Q: The target is a DUF4354 family protein from Pseudomonadota: MNLKLFVAAVSCSVSFSAFADITDSIAVYSTQKNQGSVSLGEKSFFTKDFKISIANISNKPIDLNKICLRAFSKDGKEFKLDTIDEKLAKGLLSPGKSINGFAVFASDDASVSTAAVVKALSVCK

The starting binder is a nanobody: QVQLVESGGGLVQPGGSLRLSCAASGFTISLYPMGWFRQDPGKEREFVAALYSRLGITAYADSVKGRFTISRDNAKNTLYLQMNNPKPEDTAVYYCARTDGPRDIYDPAVFQYWGQGTQVTVSS

A: All structures and binding effects here are computed predictions, not measurements.

Q: Numbering each chain sequentially, binder Arg103 forms a salt bridge with target Asp49. Before I order Arg103Pro, does it hurt binding?

A: Yes, predicted binding suffers. The variant has no reliable bound position, possibly because proline removes the charge pairing and constrains CDR3.

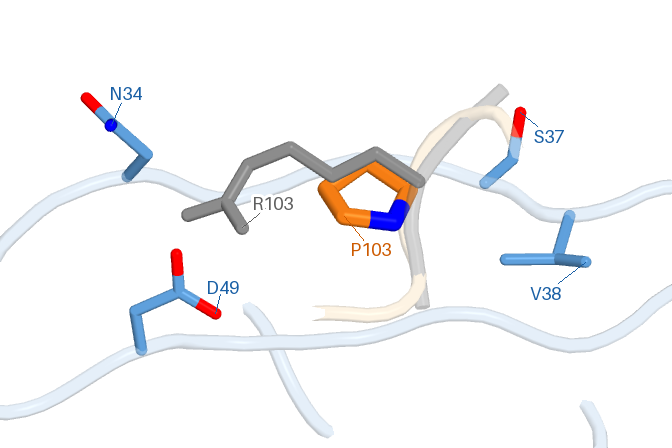
Arg103Pro (old side chain gray, new orange), with target Asn34, Ser37, Val38 and Asp49 in blue. Each close-up shows one of several predicted models, with close polar atoms joined by dashes; some don't hold up in repeat predictions, and the text doesn't count them.

Q: Thr28 in CDR1 hydrogen-bonds to target Glu86 and Lys90 and rests against the lysine. Does Thr28Ser make the binder less effective?

A: Yes, it is predicted to be less effective, and its placement becomes uncertain. Serine keeps the hydroxyl, so threonine's methyl group may supply packing or orient those bonds.

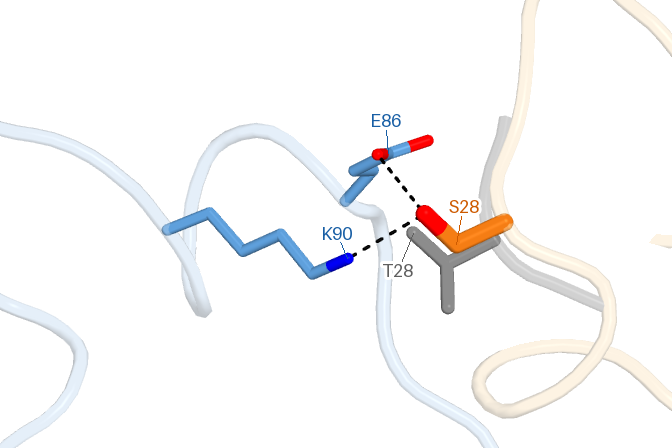
Thr28Ser, with target Glu86 and Lys90.

Q: Phe27 in CDR1 only grazes target Glu86. Tell me plainly whether Phe27Tyr helps or harms.

A: Neither, really, in the prediction, so the parent stays. Tyrosine also just brushes Glu86, and although binder Leu55 gains contact with target Lys80, the hydroxyl seems to add little.

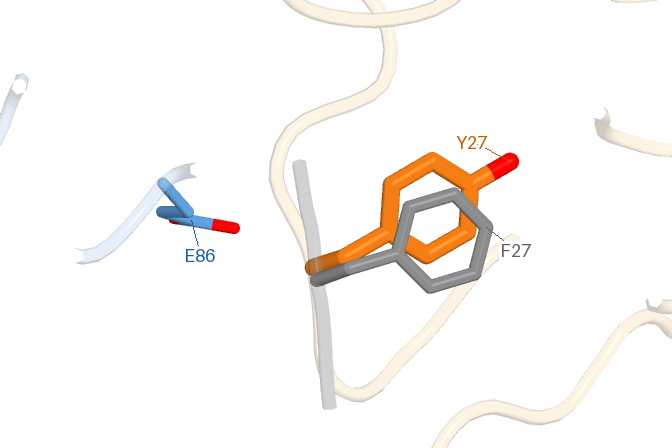
Phe27Tyr, with target Glu86.

Q: Does Phe27Arg, replacing that same ring near target Glu86, outperform the parent?

A: No, it is predicted to underperform badly, with no convincing complex. Since tyrosine is tolerated, an aromatic ring here may support the shape of CDR1.

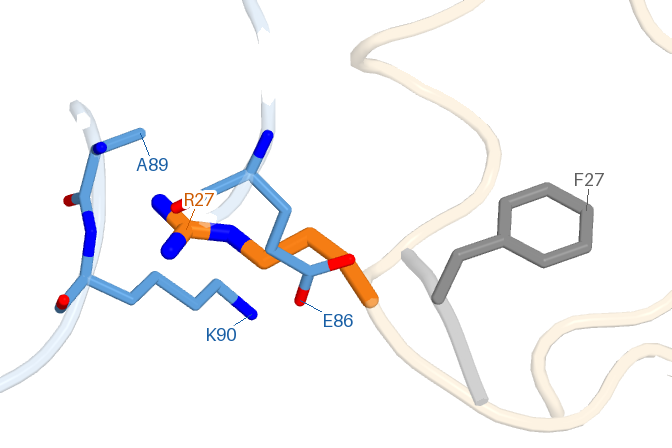
Phe27Arg superimposed on the parent's pose, with target Glu86, Ala89 and Lys90.

Q: Tyr32 in CDR1 lies against target Ile84, Glu86 and Phe102 and hydrogen-bonds to the Glu86 backbone. Should I expect Tyr32Phe to leave binding intact?

A: Expect a large change for the worse. No dependable binding arrangement emerges. Only the hydroxyl is removed, which suggests its hydrogen bond is important.

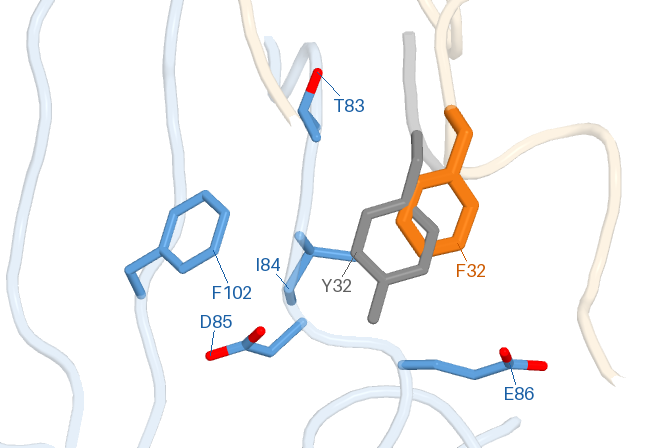
Tyr32Phe, with target Thr83 through Glu86 and Phe102.

Q: Arg54 in CDR2 contacts target Leu81 and Asp82, and its backbone hydrogen-bonds to Asp82. Would ordering Arg54Leu cost me binding?

A: No, it actually helps predicted binding, and this variant becomes the parent. Leucine keeps both contacts and bonds backbone to backbone with Asp82, which binder Leu55 now touches too. A shorter, nonpolar side chain may let the main chains pair more neatly.

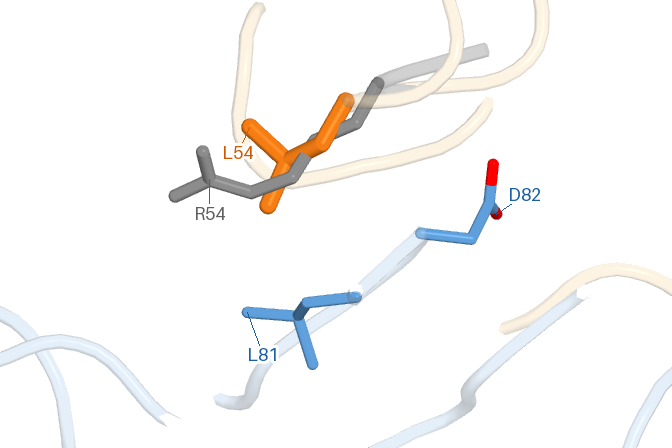
Arg54Leu, with target Leu81 and Asp82.

Q: In this parent, binder Arg103 still pairs with target Asp49. Does Arg103Pro render it less effective?

A: Yes, modelled binding is weaker. Proline merely skims target Val38, and binder Pro102 loses its packing against target Phe45. The missing salt bridge is a likely cause.

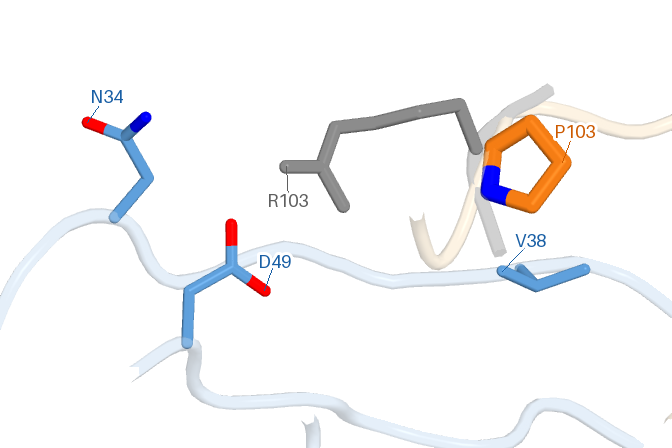
Arg103Pro, with target Asn34, Val38 and Asp49.

Q: Ile57 in CDR2 sits against target Phe45. Does Ile57Val help or harm?

A: Neither, by prediction, so isoleucine stays. Valine contacts target Leu40 and Phe45, suggesting that either branched hydrophobic residue suits this patch.

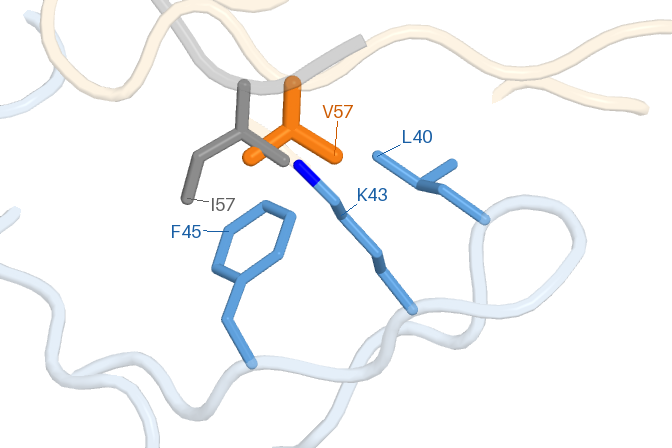
Ile57Val, with target Leu40, Lys43 and Phe45.

Q: Tyr52 in CDR2 leans on target Val38 and Phe45. Does the Tyr52Phe variant outperform the parent?

A: Yes, it is predicted to bind better and is carried forward. Phenylalanine keeps both contacts and adds target Leu40. This greasy patch probably prefers a ring without a polar hydroxyl.

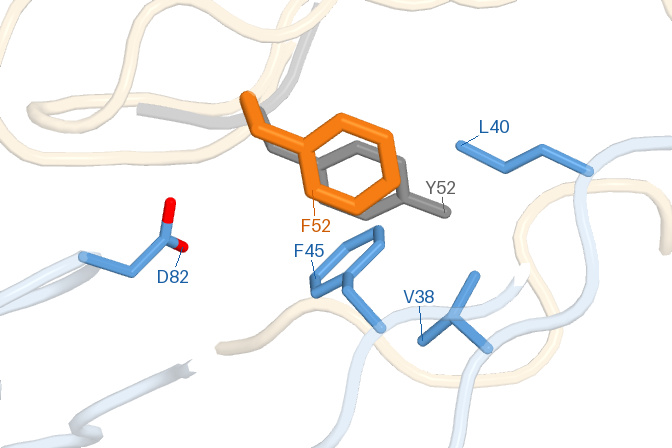
Tyr52Phe, with target Val38, Leu40, Phe45 and Asp82.

Q: Pro102 in CDR3 nestles against target Phe45 and Val104. Should Pro102Ser leave binding intact or change it?

A: Expect a change for the worse. Serine makes only glancing contact with target Val38, Thr47, Asp49 and Val104. Binder Phe52 gains target Asp82, but binder Thr28 and Tyr106 lose their packing against target Lys90 and Leu40, respectively. Proline's rigid, nonpolar ring may help seat the loop.

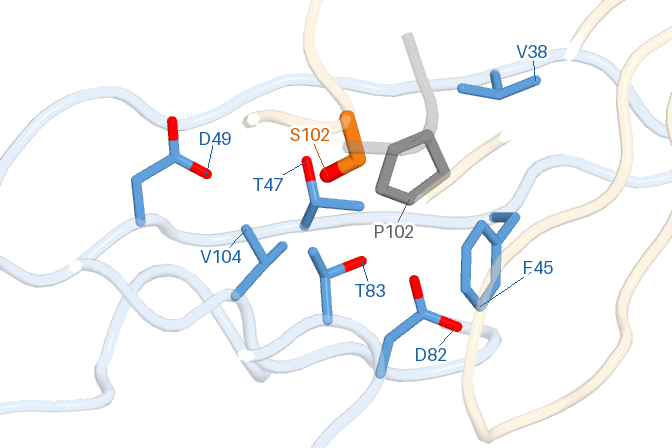
Pro102Ser, with target residues including Val38, Phe45, Thr47, Asp49 and Val104.

Q: Tyr106 in CDR3 contacts target Ser39 and Leu40 and hydrogen-bonds to the Ser39 backbone. Before Tyr106Arg goes on the order sheet, does it hurt?

A: No, it is predicted to be essentially neutral, and the parent stays. Arginine hardly reaches target Ser39, Leu40 and Gly41. Other contacts are traded, perhaps compensating: binder Ile57 replaces Ala59 against target Leu40, for example, and binder Pro102 exchanges target Val104 for a hydrogen bond to Thr47.

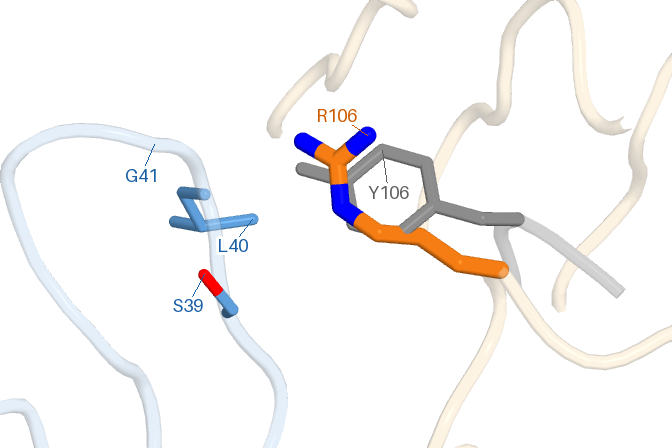
Tyr106Arg, with target Ser39, Leu40 and Gly41.

Q: Binder Thr28 still hydrogen-bonds to target Glu86 and rests against Lys90. Does Thr28Tyr make binding less effective?

A: Yes, far less effective in the prediction, with no trustworthy placement. The ring may be too bulky. Together with the serine result, this suggests a site closely fitted to threonine.

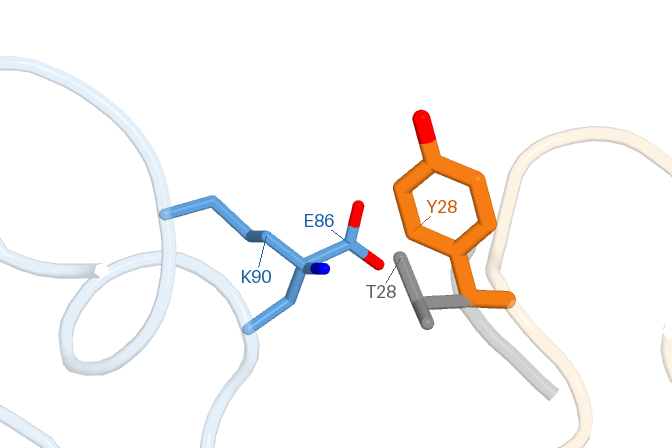
Thr28Tyr, with target Glu86 and Lys90.

Q: Binder Phe52 covers target Val38, Leu40 and Phe45. Plainly, does Phe52Ile help or harm?

A: It harms predicted binding. Isoleucine keeps only Phe45, and binder Ala59 and Tyr106 also lose Leu40, though binder Ser53 gains a hydrogen bond to target Thr83. Spanning this patch seems to take a broad ring as well as hydrophobicity.

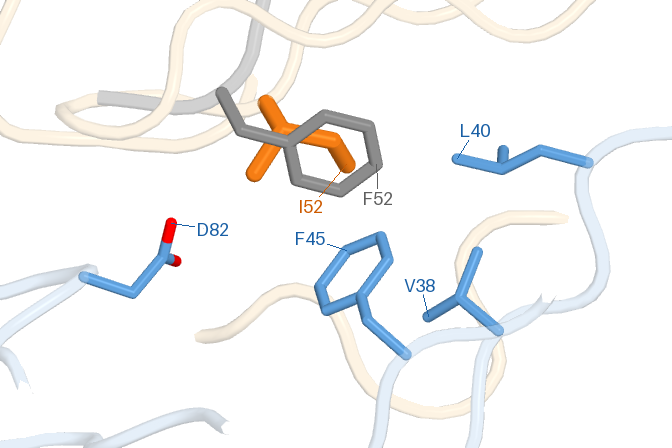
Phe52Ile, with target Val38, Leu40, Phe45 and Asp82.

Q: Binder Tyr32 now contacts target Glu86 and Phe102, still bonding to the Glu86 backbone. Does Tyr32Gln beat the parent?

A: No, its computed binding falls far short. Glutamine bonds to the backbone of target Ile84 instead. Despite new CDR2 contacts, binder Asp100 loses target Phe102 and binder Tyr106 loses target Leu40. A polar group apparently cannot substitute without tyrosine's reach and ring.

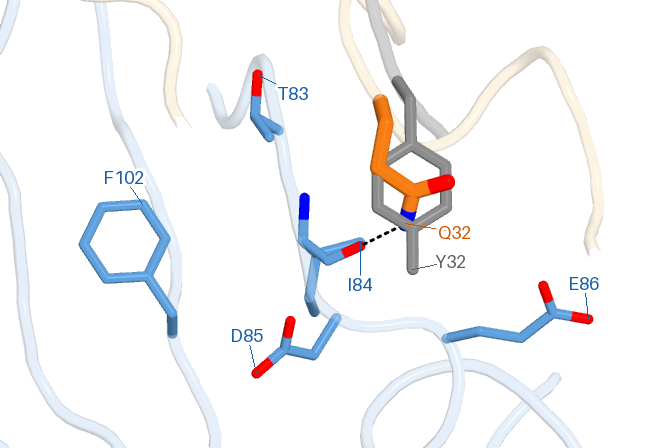
Tyr32Gln, with target Thr83 through Glu86 and Phe102.

Q: Asp100 in CDR3 touches target Phe102. Should I expect Asp100Trp to change binding?

A: Yes, expect it to worsen. Tryptophan lies against target Asp85 instead, as does binder Tyr32, and binder Ser53 bonds to target Thr83. The large ring may not fit beside Phe102, though the contacts don't settle the cause.

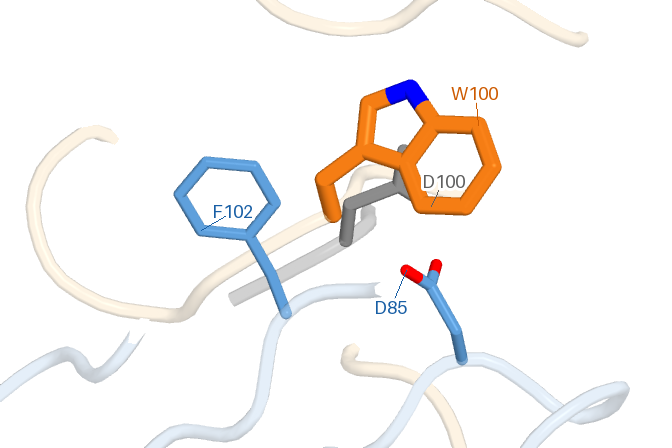
Asp100Trp, with target Asp85 and Phe102.

Q: With binder Tyr32 against target Glu86 and Phe102 in this parent, would ordering Tyr32Phe hurt?

A: Yes, predicted binding suffers greatly. The ring only brushes target Thr83, Ile84, Glu86 and Phe102, and binder Thr28 and Tyr106 lose packing too. Alongside glutamine, this implies that ring and hydroxyl are both needed.

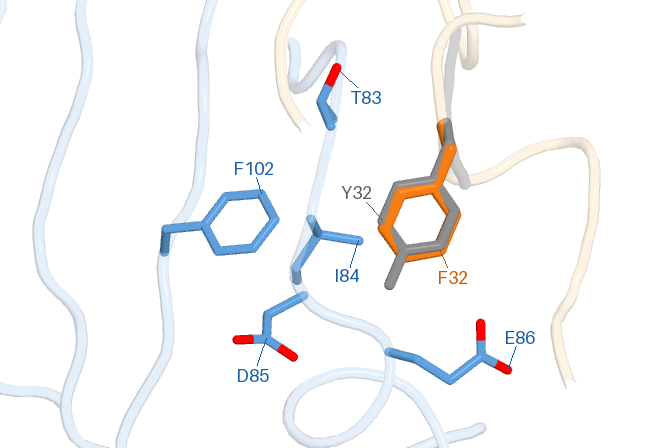
Tyr32Phe, with target Thr83 through Glu86 and Phe102.

Q: Ser53 in CDR2 hydrogen-bonds to the backbones of target Asp82 and Thr83, and its own backbone bonds to Asp82. Does Ser53Gly render the binder less effective?

A: No, it is predicted to be far more effective, and it is kept. Glycine retains the backbone bond to Asp82, which gains packing from binder Phe52 and a bond from binder Leu55's backbone. Binder Tyr32 regains target Ile84, while binder Tyr106 loses target Leu40. Glycine's small size and flexibility may let CDR2 settle closer.

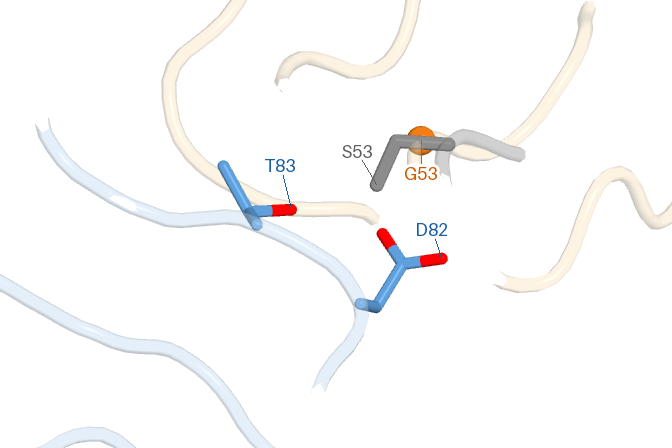
Ser53Gly, with target Asp82 and Thr83.

Q: Which design is best overall?

A: The one combining Tyr52Phe, Ser53Gly and Arg54Leu. It has a confidently modelled interface and is predicted to bind far better than the start.

Its sequence is: QVQLVESGGGLVQPGGSLRLSCAASGFTISLYPMGWFRQDPGKEREFVAALFGLLGITAYADSVKGRFTISRDNAKNTLYLQMNNPKPEDTAVYYCARTDGPRDIYDPAVFQYWGQGTQVTVSS

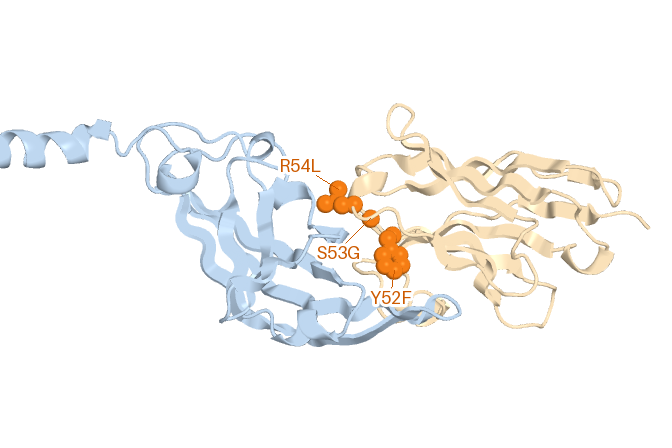
The final complex, with the target pale blue, the binder pale orange and the mutated positions as orange spheres.

Q: What does this target want from a binder?

A: The predictions favor a CDR2 with phenylalanine at 52, spanning target Val38, Leu40 and Phe45, followed by glycine at 53 and leucine at 54, whose backbones bond to target Asp82. In CDR1 they favor Thr28 and Tyr32, both hydrogen-bonding to target Glu86, and an aromatic ring at 27. In CDR3 they favor keeping Asp100 beside target Phe102, the rigid Pro102, and the positive Arg103 opposite target Asp49.

Binder position 57 tolerates valine and 106 tolerates arginine, without predicted gain. The predictions argue against resizing Thr28, removing Tyr32's ring or hydroxyl, giving up the ring at 27 or 52, and placing tryptophan at 100, serine at 102 or proline at 103.